Scientist: A loop proline stands out in this site on the NTF2 domain of the putative G3BP-like protein from Schizosaccharomyces pombe.

The target is: IGWMFVQEYYTYLNKEPNRLHCFYTKKSTLIHGDEGESISLCHGQQEIHNKILDLDFQNCKVLISNVDSLASSNGGIVIQVLGEMSNKGKLSRKFAQTFFLAEQPNGYFVLNDIFRF

The starting antibody Fv is: VH: EVQLLESGGGLVQPGGSLRLSCAASGFTFSSYKMSWVRQAPGKGLEWVSSINKDGTNTYYADSVKGRFTISRDNSKNTLYLQMNSLRAEDTAVYYCARYNPGKSIMQLAMDVWGQGTTVTVSS VL: QAVLTQPASLSASPGASASLTCTLRSGINVGDQYIYWYQQKPGSPPQYLLRYFSDYSKQQGSGVPSRFSGSKDASANAGILLISGLQSEDEADYYCMIYHDDSDVFGGGTKLTVL

The two are predicted to dock like this:
């Protein structure tokens, strides 16, 4: 289950980053930053979309080293990804990304997303 | 072979009740989200209700909220739809369908459908 | 205003191609939607054909021939089901579907006739 989400998510990040916000809803929250960086939460799909555009993913390549998933409250799924990413052909950087997938009638959406280098 | 078989349809008067059943076989029923979709005579498809794997989350179309209740018994591999306060516009063939994640869990497709059971609401 | 609009009927010759459209209501951007397609033959339940979001995120239903394919026309705000090499067995009703407003929403269906 977690593998299928991770494959789909990073395929979009690589191929169609301008559509990545479609994984989120108005209820979603996102944090994206460096280790130790003081940053504000993005609330809702529009702020998340704007943040993703600002990150400017161009031909971003991702190598996944670990994917863990745990069943959680109300049919939700916690997913932790460890890996490396190289954006715009720059040197790769290690990252950790944690998702919480919440249920909706015909599948899941990303309710929470925490990304740190 | 993966199969879904609906039962419990019939003729009922307005304001009446019916309980539909959908027997599942050939797959691990408890691992799949399920739905009911109906089709009025000569009309298109209308989603009615969905339920997650363990029955803890249920979802309903506005047209049936408060009148219909979806449930499942994973020990019996059976999906149910309790229909109360039936109206003439509820007349339809009712299909049960299985959601399949395939390669994505974000937007599931209904890949297996039953043969349907006919509900007629008539005075 | 209907969420999805499909032409009621379409005719095409055996061996030709048919392009079935699914137009989304103003305010819903086709680029943000997974578009699902279902086939229903007379007297039978619907069958899943495919879903399409982009060339990088799409899925063919099990056993569905490759002559069925999905795409989008952004200028028309529409999902497209293309059926090439039409066969008599392709004569059926075709429904598009999207997830919208906490619901699975179907279009009205297109009856494809193969002459």
């Amino acid at each position: 289950i977690g593998w299928m989400f991770v494959q789909e998510y990073y395929t979009y990040l690589n191929k169609e980053p301008n559509r990545l916000h479609c994984f989120y809803t108005k209820k979603s929250t996102l944090i994206h930053g460096d280790e130790g960086e003081s940053i504000s939460l993005c609330h809702g799909q529009q702020e998340i979309h704007n943040k993703i555009l600002d990150l400017d993913f161009q031909n971003c390549k991702v190598l996944i080293s670990n994917v863990d998933s745990l069943a959680s409250s109300n049919g939700g799924i916690v997913i932790q990804v460890l890996g490396e990413m190289s954006n715009k052909g720059k040197l790769s950087r290690k990252f950790a990304q944690t998702f919480f997938l919440a249920e909706q009638p015909n599948g899941y959406f990303v309710l929470n997303d925490i990304f740190r280098f | 072979e993966v199969q879904l078989l609906e039962s419990g349809g019939g003729l009922v008067q307005p304001g009446g009740s019916l309980r539909l059943s959908c027997a599942a076989s050939g797959f691990t029923f408890s691992s799949y989200k399920m739905s009911w979709v109906r089709q009025a005579p000569g009309k298109g498809l209308e989603w009615v209700s969905s339920i997650n794997k363990d029955g803890t989350n249920t979802y309903y179309a506005d047209s049936v909220k408060g009148r219909f209740t979806i449930s499942r018994d994973n020990s019996k591999n059976t999906l149910y739809l309790q229909m109360n306060s039936l109206r003439a516009e509820d007349t339809a063939v009712y299909y049960c369908a299985r959601y399949n994640p395939g390669k994505s869990i974000m937007q599931l497709a209904m890949d297996v459908w039953g043969q349907g059971t006919t509900v007629t609401v008539s005075s | 205003q209907a969420v999805l609009t499909q032409p009621a009927s379409l005719s095409a010759s055996p061996g030709a191609s048919a392009s079935l459209t699914c137009t989304l209501r103003s305010g819903i951007n086709v680029g943000d939607q997974y578009i699902y397609w279902y086939q229903q033959k007379p007297g039978s339940p619907p069958q899943y054909l495919l879903r399409y979001f982009s060339d990088y995120s799409k899925q063919q239903g099990s056993g569905v021939p490759s002559r069925f394919s999905g795409s989008k026309d952004a200028s028309a705000n529409a999902g497209i089901l293309l059926i090439s090499g039409l066969q008599s067995e392709d004569e059926a009703d075709y429904y598009c579907m999207i997830y919208h407003d906490d619901s699975d929403v179907f279009g009205g269906g297109t009856k494809l006739t193969v002459l």

Colleague: Every structure and binding verdict here is computed, not measured. Numbering is sequential along each chain. Antibody residues carry HC (heavy) or LC (light); the others are the target's.

Scientist: Where does HC S50→Y, HC Y59→V, LC S57→I plus LC Y99→H stand against the start, our template? Originally HC S50 grazes P105, both tyrosines cover the Q104 loop, and LC S57 hydrogen-bonds to Y12.

Colleague: Far behind, by prediction. No reliable pose emerges, so contacts cannot apportion blame.

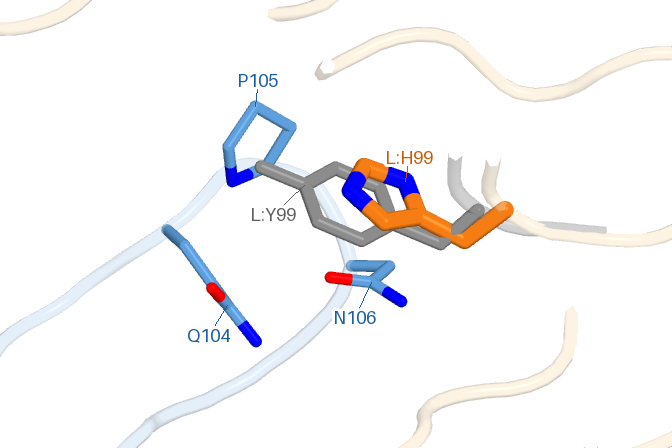
LC Y99→H by Q104, P105 and N106, with the old side chain gray, the new orange and target residues blue. In every panel, a dashed line is a polar contact in that particular model; only those that persist from model to model count as bonds in the text.

Scientist: Is LC S57→F alone, replacing that partner of Y12, favourable or unfavourable?

Colleague: Strongly favourable in the model, and it becomes the template. The ring lies against T11, Y12, K15 and E16. Broader packing probably outweighs losing the serine's hydrogen bond and LC Y34's bond to E8.

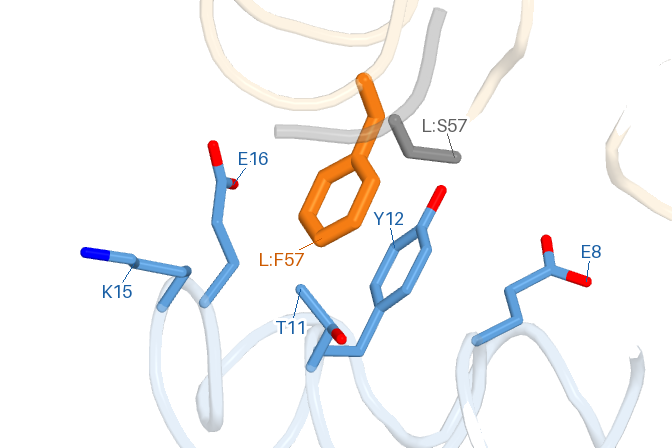
LC S57→F among E8, T11, Y12, K15 and E16.

Scientist: Would HC T58→R, HC P101→Y, HC Q107→R plus LC Y56→L bind weaker or stronger? Respectively, the originals lack steady contact, graze M4, graze N106 and rest on K15.

Colleague: Stronger, the prediction says, and all are kept. HC R58 stays free, HC Y101 and HC R107 brush Y108 among others, and LC L56 holds K15, which LC F57 releases. These contacts leave the gain unexplained.

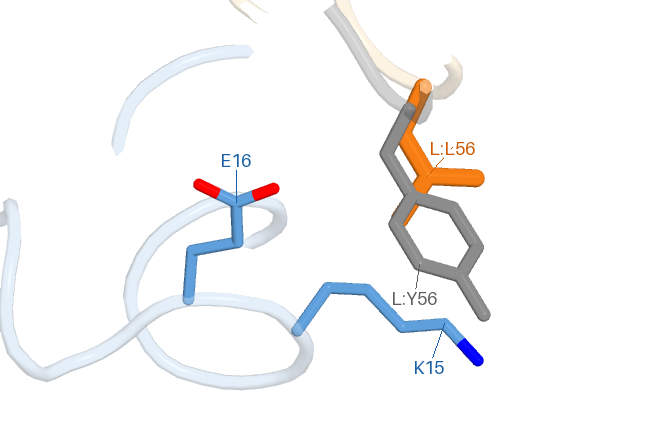
LC Y56→L beside K15 and E16.

Scientist: HC G102 hardly reaches M4. Where does HC G102→F stand?

Colleague: Level with the template, as computed, and not kept. The ring also only skims M4, so it presumably buries little surface.

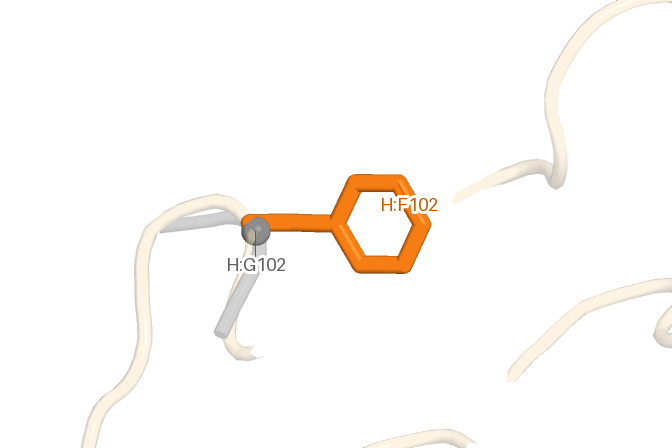
HC G102→F, with no target residue near enough to draw.

Scientist: LC G31's backbone hydrogen-bonds to R19. Is LC G31→L favourable?

Colleague: It is predicted neutral, so the template stays. Packing against R19 replaces the bond, apparently an even trade.

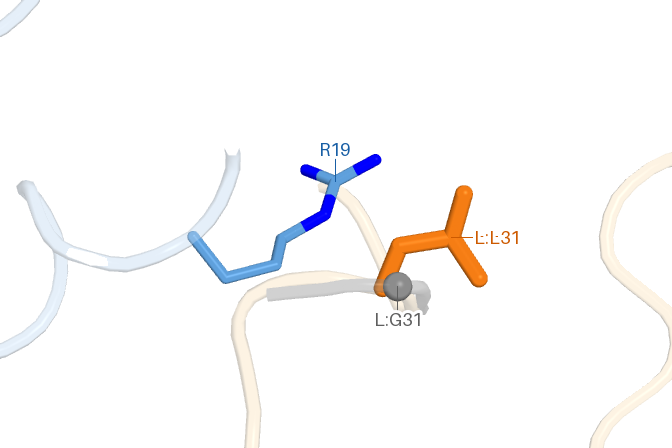
LC G31→L next to R19.

Scientist: Combine that change with HC N100→D, HC K103→G and LC Q33→H: weaker or stronger? HC K103 skims M4 and E8; the other two lack steady contacts.

Colleague: Roughly equal in the model, and not adopted. LC L31 meets R19 and LC Y99 gains a hydrogen bond to Q104, but the other new residues hardly engage.

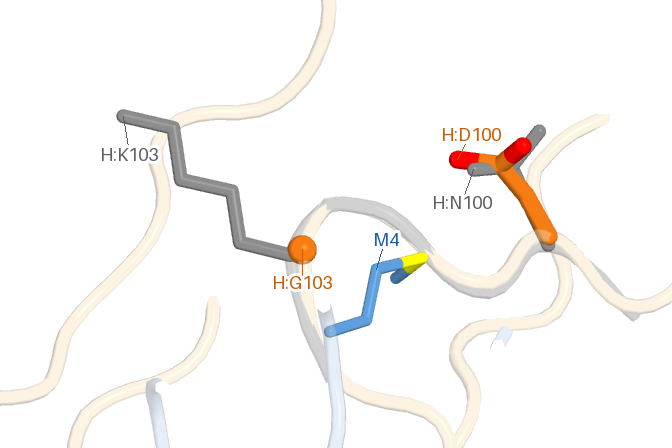
HC K103→G and HC N100→D near M4.

Scientist: Where do HC K103→G, LC G31→L and LC Q33→H stand when joined instead by HC A109→V, at another position without steady contact?

Colleague: Slightly ahead by prediction, making this the template. HC V109 stays off the target, yet HC S50, HC Y99 and HC Y101 settle onto P105, N106 and M4 respectively. The effect may be indirect, through loop shape.

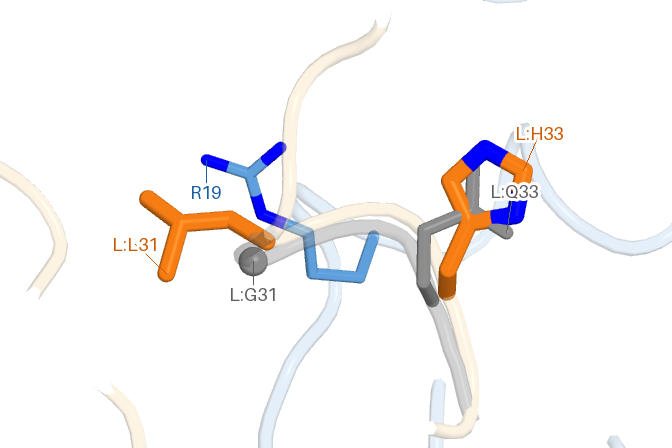
LC G31→L and LC Q33→H near R19.

Scientist: LC F57 now covers T11, Y12 and E16. Is LC F57→L favourable?

Colleague: Unfavourable, as modelled. Leucine reaches only Y12, and probably suffers from offering neither the ring's breadth nor serine's hydrogen bond.

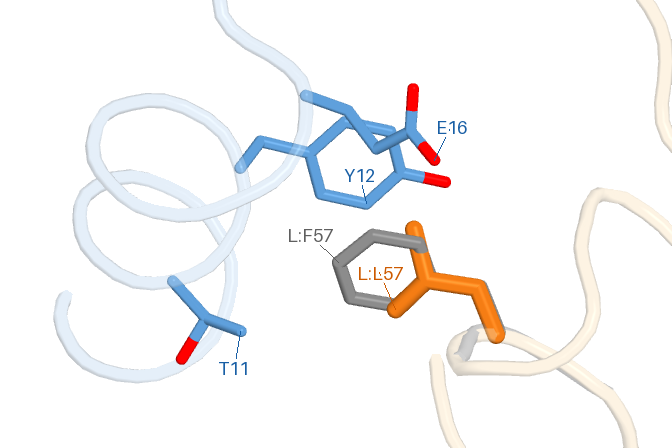
LC F57→L against T11, Y12 and E16.

Scientist: LC D32 forms a salt bridge with R19, hydrogen-bonds to H21 and touches C22. Would LC D32→S bind weaker or stronger?

Colleague: Weaker is the expectation. Serine scarcely reaches any of them, and is likely too short and lacking the charge to pair with arginine.

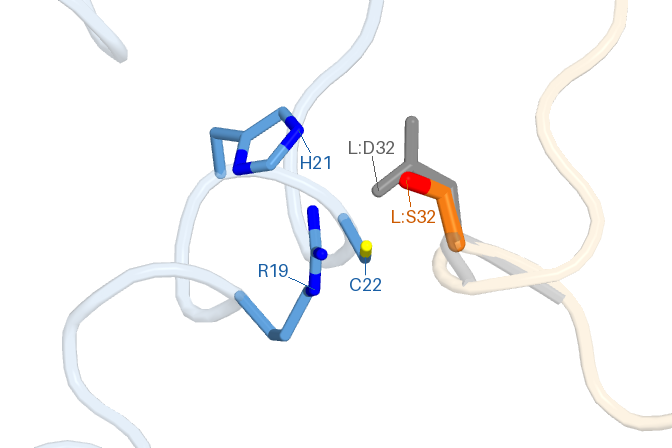
LC D32→S by R19, H21 and C22.

Scientist: Where does HC R107→Q, LC F53→H, LC L56→Y plus LC Y99→F stand? HC R107 makes glancing contacts, LC F53 covers Y12, R19 and C22, LC L56 meets K15, and LC Y99 lines Q104 to N106.

Colleague: Behind the template, as computed. HC Q107 stays peripheral, LC Y56 adds T11 and LC F99 keeps its partners. LC H53 retains Y12 and bonds to R19's backbone, but stops packing against R19 and C22. That could be the cost, though it is not isolated.

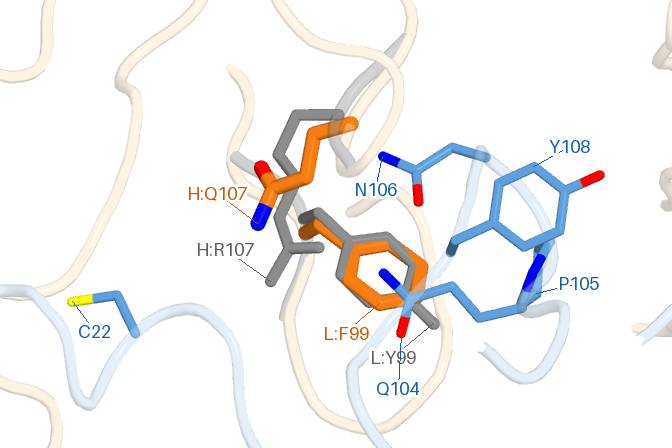
LC Y99→F and HC R107→Q around C22, Q104, P105, N106 and Y108.

Scientist: Is HC Y59→A, HC S104→H, LC N29→T plus LC D102→M favourable? In order, the originals cover Q104 and P105, hydrogen-bond to E8, graze R19 and graze P105.

Colleague: Strongly unfavourable by prediction. HC A59 keeps only P105, HC H104 loses the E8 bond, and the LC replacements offer little. Thinner packing around P105 may contribute.

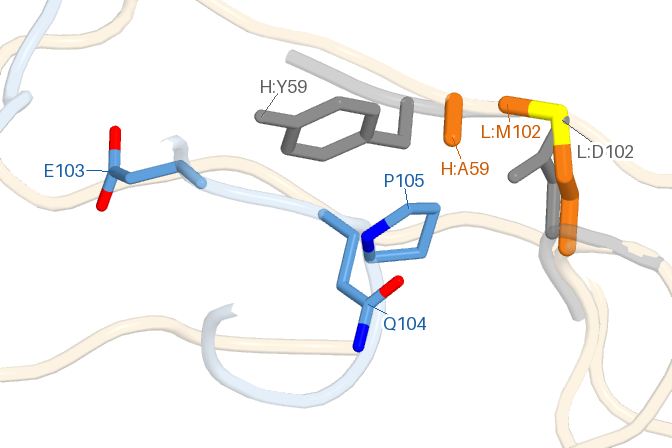
HC Y59→A and LC D102→M near E103, Q104 and P105.

Scientist: HC N57 hydrogen-bonds to E103 and N74's backbone. Would HC N57→H bind weaker or stronger?

Colleague: Weaker, in the model. Histidine keeps the N74 bond but merely leans on E103, suggesting that the small amide bridges them better.

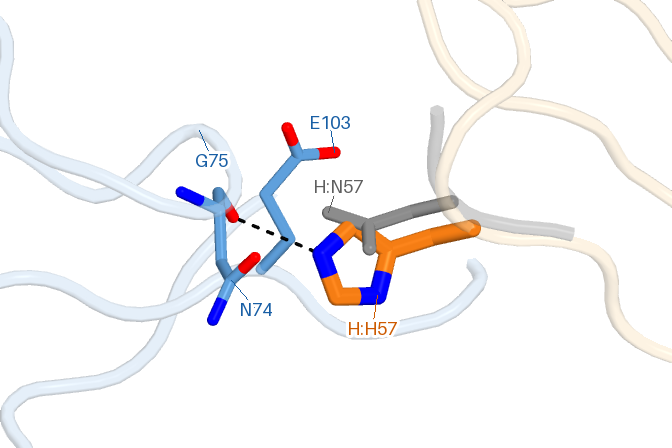
HC N57→H beside N74, G75 and E103.

Scientist: Where does HC S50→L, HC Y59→T, LC F57→W plus LC D102→F stand? LC F57 covers the Y12 patch; the others touch or graze P105.

Colleague: Far behind, as predicted. Tryptophan spans E8, T11 and Y12, and the others all meet P105, but HC T59 misses Q104 and HC N52 loses E103. Added bulk may crowd that loop.

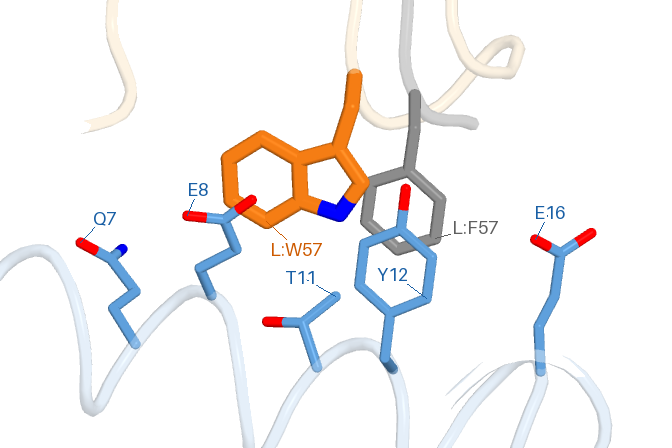
LC F57→W among Q7, E8, T11, Y12 and E16.

Scientist: Is HC L108→R, LC L56→S, LC F57→V plus LC D104→T favourable? HC L108's backbone and LC D104 hydrogen-bond to N106, while the other two cover K15 and the Y12 patch.

Colleague: Strongly unfavourable, as computed. The pose shifts: LC S56 moves to N18, LC V57 to R19, H21 and C22, and LC T104 disengages, while HC R108 rests on N106 and G107. Losing several anchors together probably lets the antibody slide.

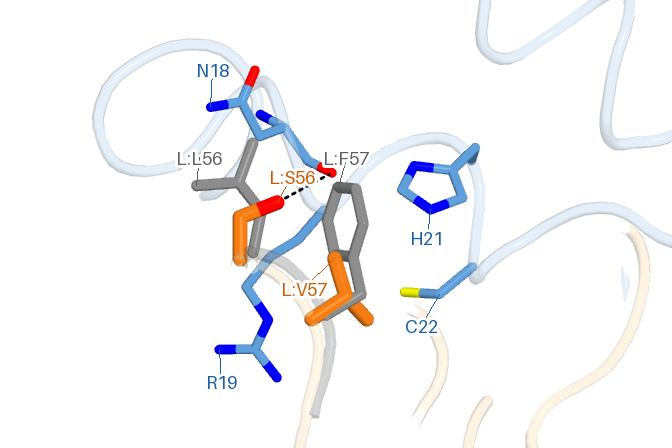
LC F57→V and LC L56→S near N18, R19, H21 and C22, with the old binder laid onto the new pose.

Scientist: Would reverting HC R58→T, HC Y101→P, LC L56→Y and LC F57→S bind weaker or stronger? HC R58 is free; the rest touch M4, K15 and the Y12 patch.

Colleague: Roughly equal by prediction, so the template stays. Serine regains its Y12 bond, proline meets M4, and LC Y56 and LC F53 pick up E16. That may compensate, so the phenylalanine's advantage seems to depend on its neighbours.

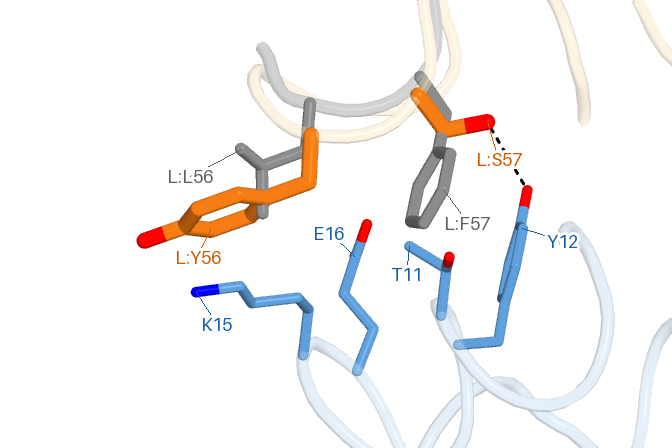
LC F57→S and LC L56→Y by T11, Y12, K15 and E16.

Scientist: HC R107 skims C22, Q104, N106 and Y108. Where does HC R107→Q alone stand?

Colleague: Level in the model, and not adopted. Glutamine only brushes Q104 and N106, so neither side chain seems to carry much.

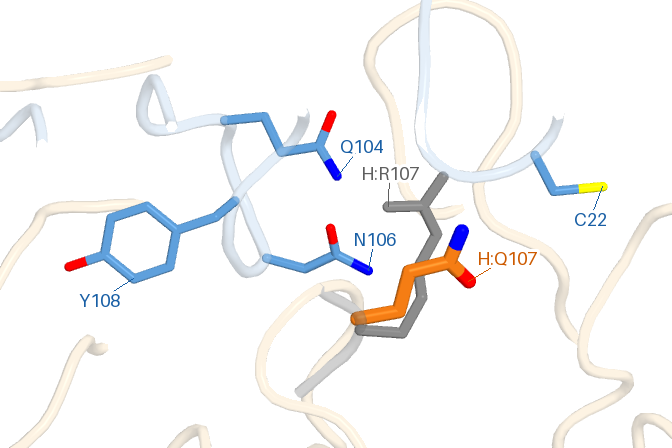
HC R107→Q near C22, Q104, N106 and Y108.

Scientist: Which design is best overall?

Colleague: The seventh, predicted to bind far better than the start. It carries HC T58→R, HC P101→Y, HC K103→G, HC Q107→R, HC A109→V, LC G31→L, LC Q33→H, LC Y56→L and LC S57→F.

Its sequence is: VH: EVQLLESGGGLVQPGGSLRLSCAASGFTFSSYKMSWVRQAPGKGLEWVSSINKDGTNRYYADSVKGRFTISRDNSKNTLYLQMNSLRAEDTAVYYCARYNYGGSIMRLVMDVWGQGTTVTVSS VL: QAVLTQPASLSASPGASASLTCTLRSGINVLDHYIYWYQQKPGSPPQYLLRYFSDLFKQQGSGVPSRFSGSKDASANAGILLISGLQSEDEADYYCMIYHDDSDVFGGGTKLTVL

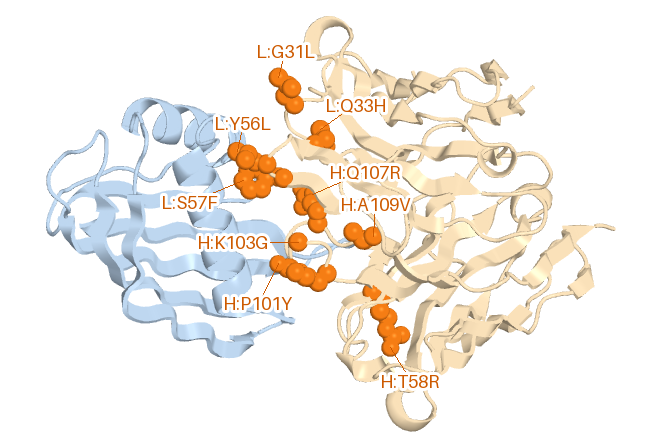
The final complex, with the target pale blue, the binder pale orange and side chains differing from the start as orange spheres.

Scientist: What does this target want from a binder?

Colleague: From single changes, the predictions favour phenylalanine at LC 57 over the Y12 patch, aspartate at LC 32 facing R19, and asparagine at HC 57 between N74 and E103. Grouped changes suggest, less firmly, keeping the aromatics HC Y59 and LC F53 and the hydrogen bonds to N106. HC I105 and HC M106 supply hydrophobic packing against F5 and Y108, though neither is varied. HC 102, HC 107 and LC 31 tolerate the alternatives tried. Avoid adding bulk around P105 while trimming HC Y59, or removing several anchors at once.